# Editing a minibinder against a bacterial Hpt domain protein

The target is a bacterial Hpt domain-containing protein.

Target sequence: MAFGYQHPSTDGRWILSEVGMRDEHDSDGGPILSSFRDDPEMTELIDYFVKALPERIAALEEAWQAADVASLKRIAHQLKGSAVGFGFEAIGQAACELEAPLAEAPVGEDVVSGIEAQFRRLVDLCSRAAMDAS

Starting binder: LLELFLFFKDRFKRKASSNQGQSAREIFKEVFEEMKEVMIKRLEEEIREAEERGEDEEEIEEIRIKRIQMIERFALIFYYELYDYFDPP

Predicted structure:
């Protein structure tokens, strides 16, 4: 429809609820492909995202080893929506699952010890993102 | 489209770094509206070219729908990639 100049309130919650939030599952540990992989206009954008993921993985691991809750939360928040925008819904969901406990933790609490599974899943999915099944 | 995405990502970062009297949300809205205007101008050119090729209304409507979907994808990407830069959760 005509979404051009009449943008609805651009709260991030609106955007996430429209793109679906819990539909992806990871079945076997093989490569994860973008939902937009067959759209030729998305090819360069998907490639850009996939090529940036090693740096995001390194940043996640560095923050994890330093117990840097603020950096973990920031990176997870960014991936939560941007990964979905590039068509990697499973990564977005894993980022959401990591961010939620970090956002709810009281200041000064050691929340990092209880979220290792969420951290490892996000890193695993990011490491498996690919342009194609090669 | 990648060059457009990268251009406006950098534009937001530069404005946010010189943040004098504007909130991050105000800067984001301004930069996103600028990017959207560029995307709509490119759509208008694309439609004009399709008309010159003799494509019918159904084909032109598909071009419109695809561009609107792309604007929505960019809104999602920009919101989360850049929003946290100035107002982290």
């Amino acid at each position: 429809m005509a979404f051009g100049y009449q943008h609805p309130s651009t709260d991030g919650r609106w955007i996430l609820s429209e793109v679906g939030m819990r539909d992806e599952h990871d079945s076997d540990g093989g490569p994860i492909l973008s939902s937009f992989r067959d759209d030729p206009e998305m090819t360069e954008l998907i490639d850009y995202f996939v090529k940036a993921l090693p740096e995001r993985i390194a940043a996640l691991e560095e923050a994890w080893q330093a117990a840097d809750v603020a950096s973990l939360k920031r990176i997870a928040h960014q991936l939560k929506g941007s990964a979905v925008g590039f068509g990697f819904e499973a990564i977005g969901q894993a980022a959401c699952e990591l961010e939620a406990p970090l956002a709810e933790a009281p200041v000064g609490e050691d929340v990092v010890s209880g979220i290792e599974a969420q951290f490892r899943r996000l890193v695993d999915l990011c490491s498996r993102a690919a342009m194609d099944a090669s | 489209l990648l060059e457009l995405f990268l251009f406006f990502k950098d534009r937001f970062k530069r404005k946010a770094s010189s943040n004098q009297g504007q909130s991050a949300r105000e800067i984001f809205k301004e930069v996103f509206e600028e990017m959207k205007e560029v995307m709509i101008k490119r759509l208008e050119e694309e439609i004009r070219e399709a008309e010159e090729r003799g494509e019918d209304e159904e084909e032109i409507e598909e071009i419109r729908i695809k561009r609107i979907q792309m604007i929505e994808r960019f809104a999602l990407i920009f919101y989360y990639e850049l929003y946290d830069y100035f107002d982290p959760p």

All structures and changes in binding described here are computed predictions, not lab measurements.

## Step 1: K66Y

The predicted consequence of K66Y is stronger binding. Lys66, in the binder's third helix, has no lasting contact with the target. Tyrosine in its place hydrogen-bonds to the target's Asp39 and packs against both Asp39 and Glu41, while the binder's Leu1 picks up the target's Leu45.

Lysine might seem the natural partner for two acidic residues, but a rigid ring that offers both a packing surface and a hydrogen bond apparently serves better. This variant becomes the best design so far.

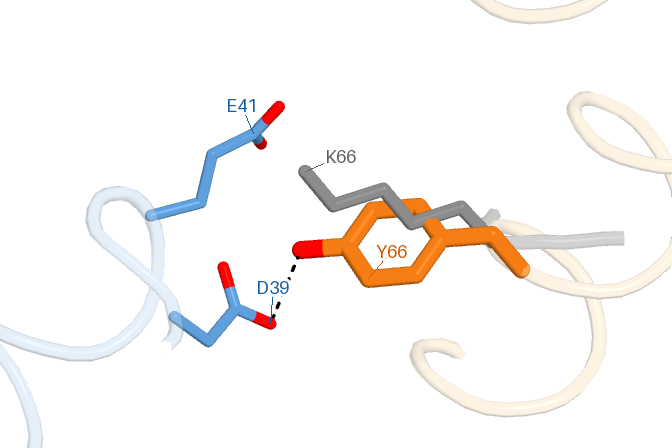
K66Y beside the target's Asp39 and Glu41, with the old side chain in gray, the new one in orange and target residues in blue. Here and below, any dashes link polar atoms that lie close in one sampled model; the discussion ignores those that don't recur across predictions.

## Step 2: L2R/K9R/Y66L

What L2R/K9R/Y66L does to predicted binding is weaken it sharply, leaving no reliable placement on the target. In the binder's first helix, Leu2 had rested against the target's Glu44, Leu45 and Tyr48, and Lys9 had hydrogen-bonded to Tyr48. Arginine at position 2 brings charge to a partly greasy patch, and leucine at 66 cannot keep the hydrogen bond to the target's Asp39. Either could hurt, but the effects cannot be separated, and the edits are discarded.

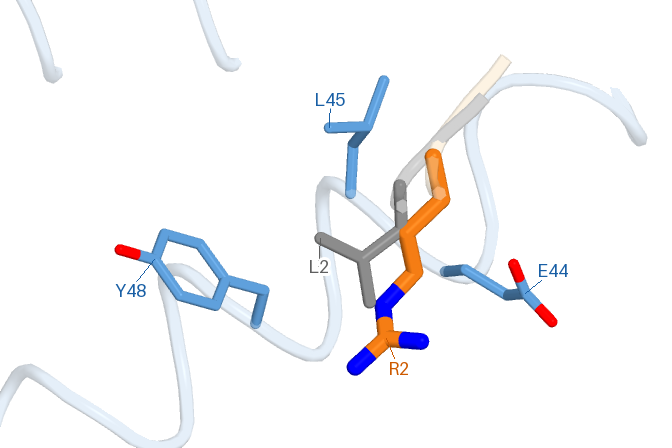
L2R near the target's Glu44, Leu45 and Tyr48, with the variant laid onto the earlier design's pose.

## Step 3: R67K/R73W/Y80N

The sequence containing R67K/R73W/Y80N is predicted to bind far more loosely, and its position on the target is uncertain. All three edits alter contacts made by the binder's third helix. Arg67 had formed a salt bridge with the target's Glu41. Arg73 had formed one with Asp39 while lying against Phe36 and Met42, and Tyr80 had covered the target's His77, Gly81 and Ser82.

Lysine keeps its charge, but tryptophan cannot form a salt bridge and asparagine offers much less surface than tyrosine. Those losses may add up. None of the edits is kept.

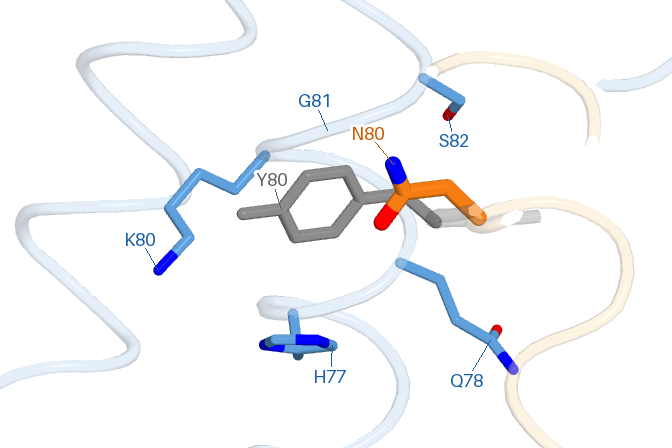
Y80N with the target's His77, Gln78, Lys80, Gly81 and Ser82.

## Step 4: L1F/L6N/E81P

If the binder is edited by L1F/L6N/E81P, it is expected to bind much less strongly, with no dependable model of the complex. Previously, its Leu1 touched the target's Leu45, its Leu6 packed against Tyr48, and its Glu81 hydrogen-bonded to that same tyrosine. Asparagine gives up a hydrophobic surface, while proline removes the carboxylate and may distort the third helix. With no single cause isolated, the whole set is dropped.

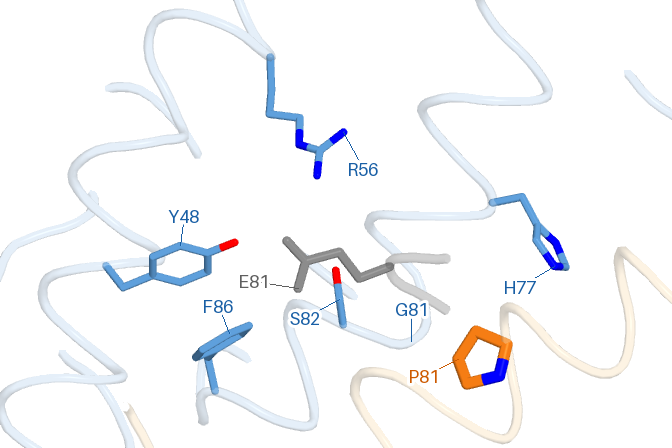
E81P among the target's Tyr48, Arg56, His77, Gly81, Ser82 and Phe86, with the variant laid onto the earlier design's pose.

## Step 5: K9M

With K9M, predicted affinity improves over the best design so far. The binder gives up the hydrogen bond from Lys9 to the target's Tyr48, and Met9 makes no steady contact in return. Elsewhere, the binder's Tyr80 gains the target's Gln78 and its Glu81 hydrogen-bonds to Ser82, while its Leu2 loses Leu45 and its Arg73 loses Met42.

The benefit may come from this resettling, though the contacts give no clear explanation. A modelled hydrogen bond is evidently not always worth preserving. Met9 is carried forward.

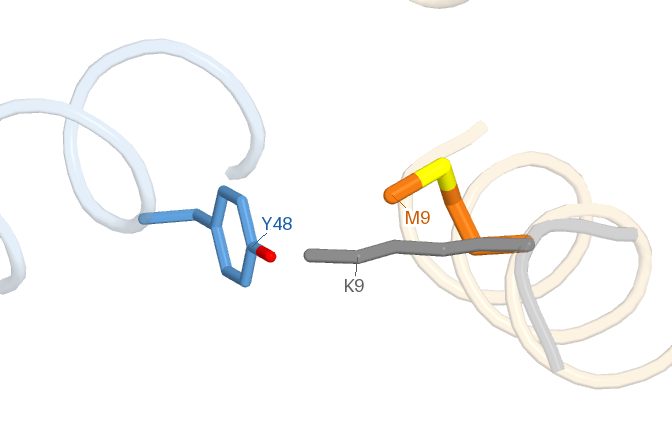
K9M and the target's Tyr48.

## Step 6: L6D

The L6D variant is one to drop, with weaker predicted binding. Leu6, in the binder's first helix, had packed against the target's Tyr48, and aspartate does not engage it. A short, charged side chain is probably a poor neighbor for that ring. New contacts at the far end of the binder, from Tyr83 to the target's Gln78 and from Asp87 to its Arg74, do not make up the difference.

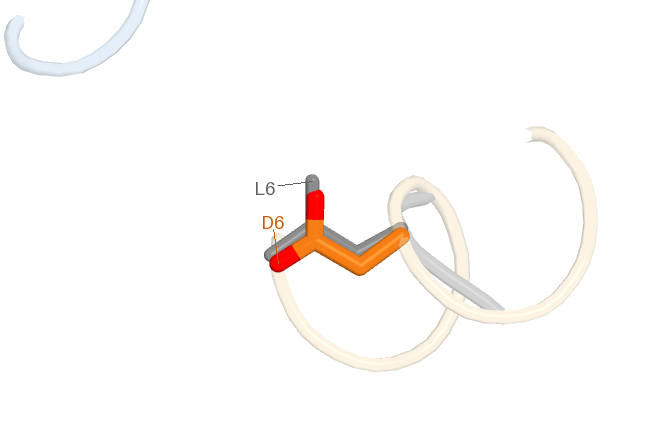
L6D with the old binder laid onto the new pose and no target residue close enough to draw.

## Step 7: K29R

The predicted result of K29R is essentially unchanged binding. Position 29 lies in the binder's second helix, and neither lysine nor arginine there holds a contact with the target. Exchanging one positive side chain for another away from the interface has little to act on, and the best design so far keeps Lys29.

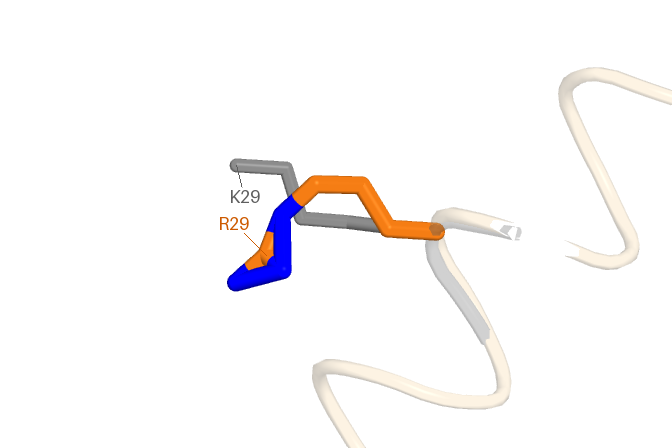
K29R with the old binder laid onto the new pose and no target residue in drawing range.

## Step 8: L1M/R25M/K29R/F74M

What L1M/R25M/K29R/F74M does in the prediction is strengthen binding. At the binder's tip, Met1 keeps leucine's contact with the target's Leu45 and also reaches Glu41. In the third helix, Met74 packs against that same Leu45, as Phe74 did. Positions 25 and 29 remain out of contact.

Nearby, the binder's Arg73 regains the target's Met42, Glu81 meets Phe86 and Tyr83 meets Gln78, while Leu76 loses Gly81 and Tyr80 loses Gln78. Flexible methionines may fit around the target's Leu45 more comfortably, but no edit can claim the gain, and K29R alone made little difference. All four are kept.

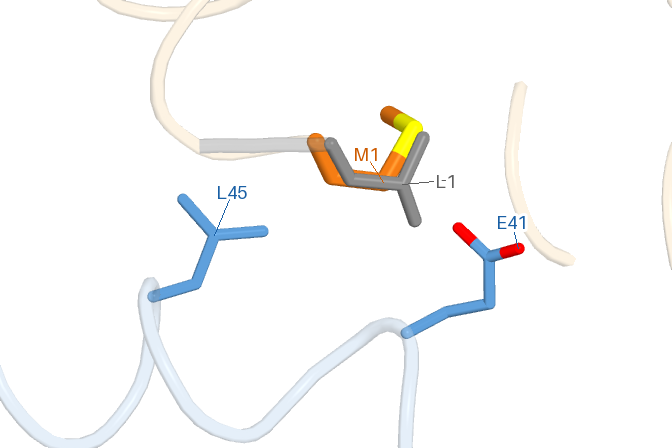
L1M with the target's Glu41 and Leu45, the old binder laid onto the new pose.

## Step 9: D56S

The sequence containing D56S is predicted to bind about as tightly as before. The binder's Asp56 sits in a loop without steady target contacts, and serine makes none either. The charge there seems unimportant to binding, and the edit is not adopted at this step.

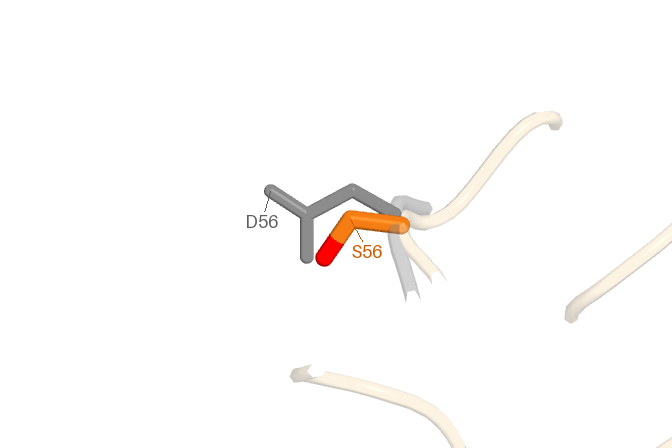
D56S, with no target residue near enough to show.

## Step 10: M74P

With M74P, the binder is expected to bind far less strongly, and it no longer docks convincingly. Its Met74, like the phenylalanine before it, had reached the target's Leu45. Proline lacks that reach and cannot donate the backbone hydrogen bond a helix needs. It probably disturbs the middle of the helix that carries most of the interface, so Met74 stays.

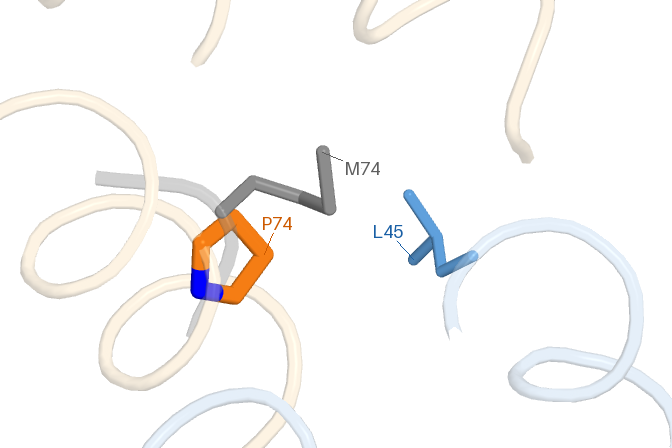
M74P and the target's Leu45.

## Step 11: E26D

Predicted affinity with E26D is about level with the best design so far. Neither acidic side chain contacts the target from this spot in the binder's second helix. The binder's Leu2 regains the target's Leu45, but without a clear benefit, and Glu26 is retained.

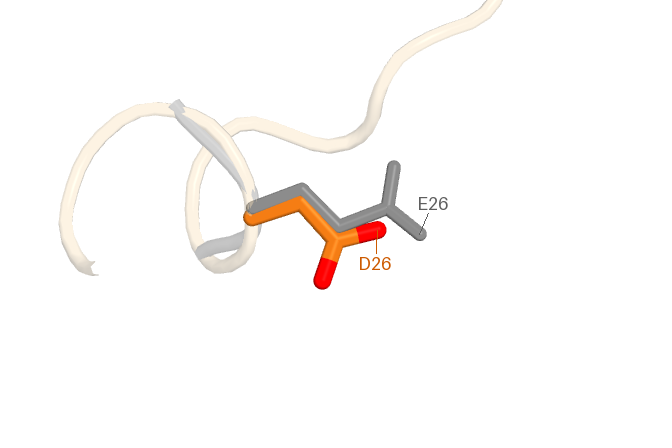
E26D, with no target residue close enough to draw.

## Step 12: F32L/K36L/R73D

The F32L/K36L/R73D variant is discarded, with far weaker predicted binding and no trustworthy pose. The binder's Phe32 and Lys36, in the second helix, had no steady target contacts. Its Arg73 had paired with the target's Asp39 and packed against Phe36 and Met42.

Aspartate at 73 would face a like charge and be too short to replace that packing. This makes R73D the natural suspect, although the other edits could also upset the binder's fold.

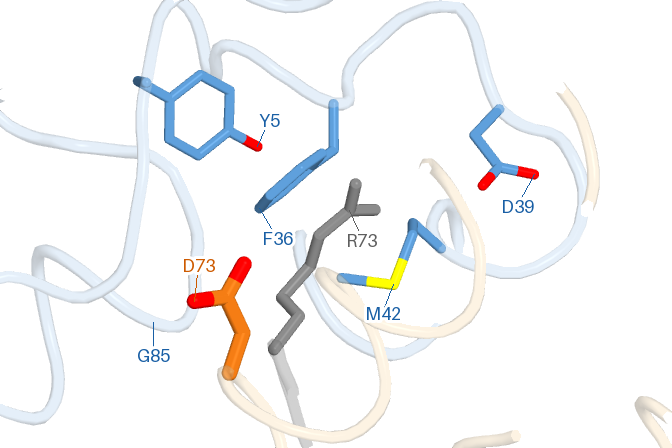
R73D among the target's Tyr5, Phe36, Asp39, Met42 and Gly85.

## Step 13: A75G

The computed consequence of A75G is preserved binding. Although it lies in the binder's third helix, position 75 has no steady target contact as either alanine or glycine. The binder's Arg73 adds a contact with the target's Gly85, to no clear advantage. Glycine generally makes helices less stable, but no cost shows here. Ala75 remains.

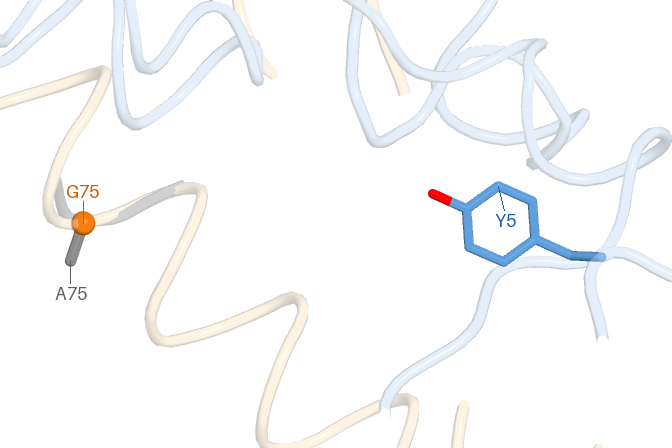
A75G and the target's Tyr5.

## Step 14: F28Y/Y66W/L76E/D87L

What F28Y/Y66W/L76E/D87L does to modelled binding is weaken it. The binder's Leu76 had lain against the target's Val84 and Gly85, whereas glutamate leaves that nonpolar patch and only grazes Thr10. Leu87 still touches the target's Arg74, but lacks the salt bridge and backbone hydrogen bond of Asp87. Trp66 keeps the hydrogen bond to the target's Asp39 and loses Glu41. Position 28 stays out of contact.

The binder also loses its Arg73 salt bridge and the contacts made by Met1 and Asp84 with the target's Glu41 and Gln78, respectively. Gains at the target's Gly85 and Gln78 apparently cannot offset these scattered losses, and the set is rejected.

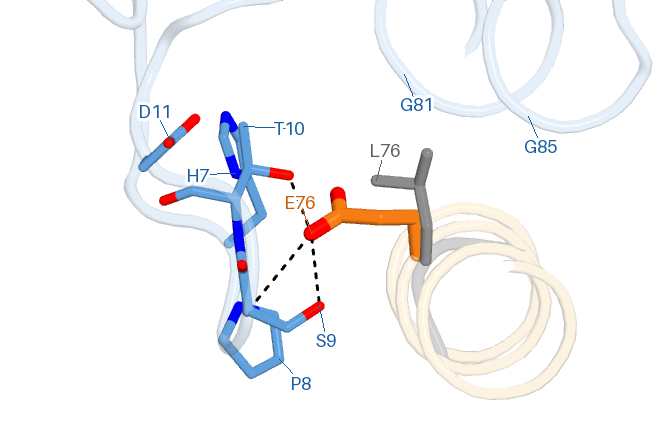
L76E with the target's His7, Pro8, Ser9, Thr10, Asp11, Gly81 and Gly85.

## Step 15: L6F/F32H/R67F

The sequence containing L6F/F32H/R67F is predicted to bind more loosely. The binder's Phe6 packs against the target's Tyr48 as leucine did, and position 32 still makes no contact. Phe67, however, gives up arginine's salt bridge to the target's Glu41 and finds no other partner.

The binder's Met74 also loses the target's Leu45, although Leu2 gains it and Glu81 hydrogen-bonds to Tyr48. The missing salt bridge is a plausible cause, but it is not tested alone. These edits are left behind.

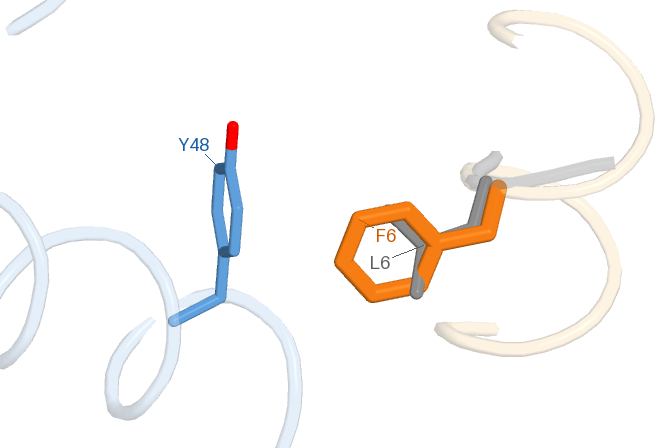
L6F and the target's Tyr48.

## Step 16: R29E

If the binder is edited by R29E, it is expected to bind about as strongly. Its Arg29 had no steady target contact, and glutamate merely brushes the target's His7. Lysine, arginine and glutamate all perform similarly here, suggesting that charge at this position matters little. Arg29 stays.

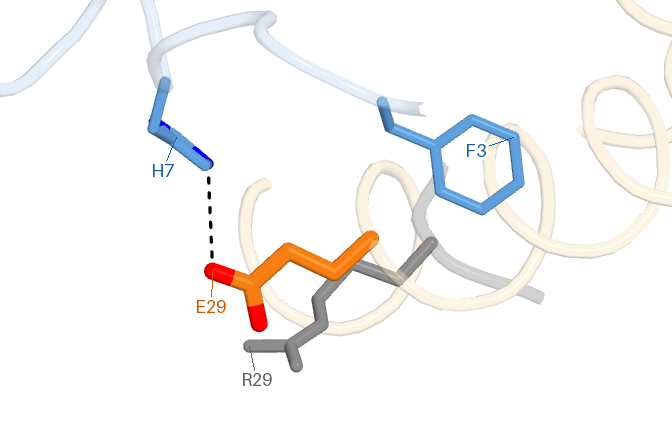
R29E with the target's Phe3 and His7.

## Step 17: M1H

Predicted affinity with M1H falls far below the best design so far. The binder's Met1 had packed against the target's Glu41 and Leu45. Histidine keeps Glu41 and even hydrogen-bonds to it, but loses Leu45. The binder's Met74 loses Leu45 too, while its Tyr80 gains the target's Gln78.

A new hydrogen bond seems to be poor compensation for leaving the target's leucine less covered. Met1 is retained.

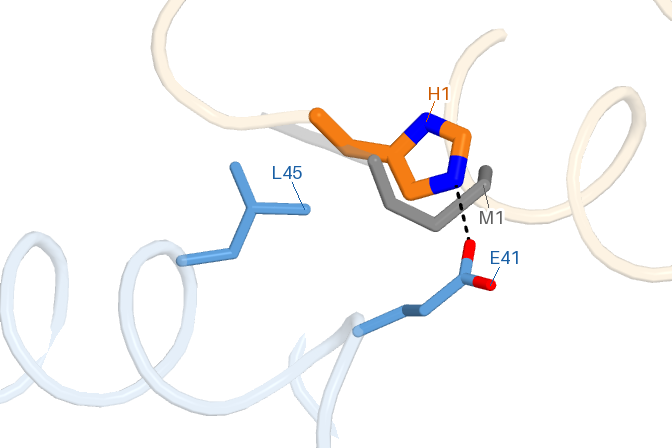
M1H with the target's Glu41 and Leu45.

## Step 18: L2Y/D56S/D84P

The L2Y/D56S/D84P variant is a keeper, with stronger predicted binding. The binder's Leu2 had touched the target's Glu44 and Tyr48, and the larger Tyr2 spans Leu45 as well. Near the end of the third helix, Pro84 packs against the target's Gln78, replacing aspartate's hydrogen bond to Gln78 and salt bridge to Arg74. Proline may be easier to accommodate here than in mid-helix. Ser56 makes no contact, and that edit was neutral alone.

Hydrogen bonds appear from the binder's Met1, Tyr80 and Glu81 to the target's Glu41, Gln78 and Tyr48, respectively, the first two involving backbone. Meanwhile, Met1 loses the target's Leu45, Leu6 loses Tyr48 and Pro89 loses Arg74. Tyr2 may take over the packing on Leu45 and Tyr48, but its contribution cannot be separated from that of Pro84.

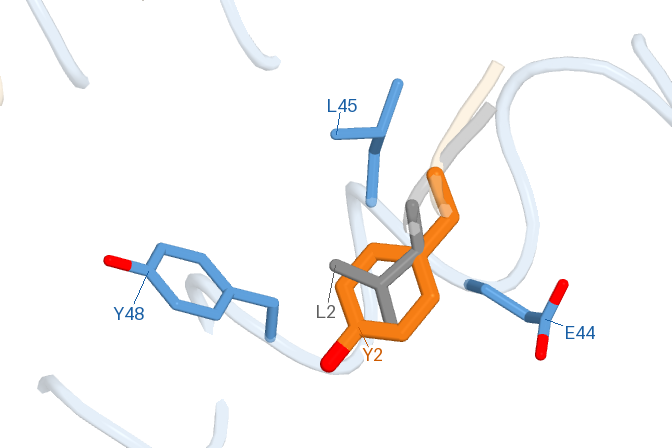
L2Y with the target's Glu44, Leu45 and Tyr48.

## The final design

The best design overall comes from step 18 and carries L1M/L2Y/K9M/R25M/K29R/D56S/K66Y/F74M/D84P. It is predicted to bind far better than the starting binder, with a confidently modelled interface.

Final sequence: MYELFLFFMDRFKRKASSNQGQSAMEIFREVFEEMKEVMIKRLEEEIREAEERGESEEEIEEIRIYRIQMIERMALIFYYELYPYFDPP

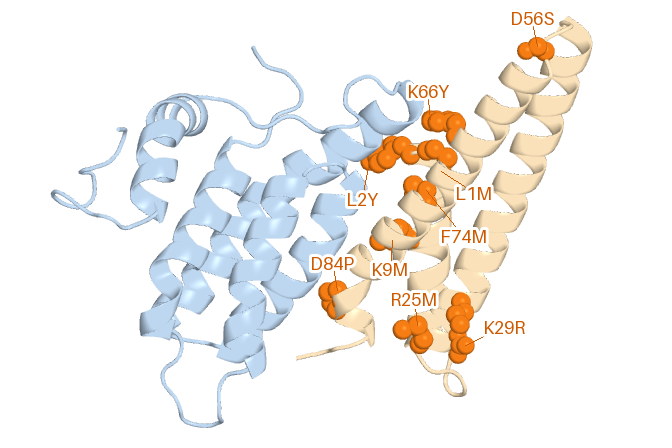
The final complex, with the target in pale blue, the binder in pale orange and side chains that differ from the start as orange spheres.

## What this target wants

The predictions favor hydrophobic or aromatic cover for the target's Leu45 and Tyr48, supplied by the binder's Tyr2, Phe5 and Met74, with Met1 alongside at Glu41. Around the target's acidic Asp39 and Glu41, they favor a hydrogen-bonding ring at binder position 66 and arginines at 67 and 73. The binder's Arg73 also packs against the target's Phe36 and Met42, with Met70 joining it on Met42.

Further along, the favored design lays nonpolar Leu76 and Ile77 over the target's Val84, Gly85 and Phe86. Its Tyr80, Tyr83 and Pro84 cover the target's helix from Arg74 to Ser82, and its acidic Glu81 and Asp87 pair with the target's Arg56 and Arg74. Many of these preferences rest on modelled contacts or combined edits rather than isolated tests.

The clearest things to avoid, by these predictions, are histidine at binder position 1, aspartate at 6 and proline at 74. Combined edits also argue against placing acids at 73 or 76 and against removing the salt bridges at 67 and 73. The substitutions tried alone at 26, 29, 56 and 75 make little predicted difference.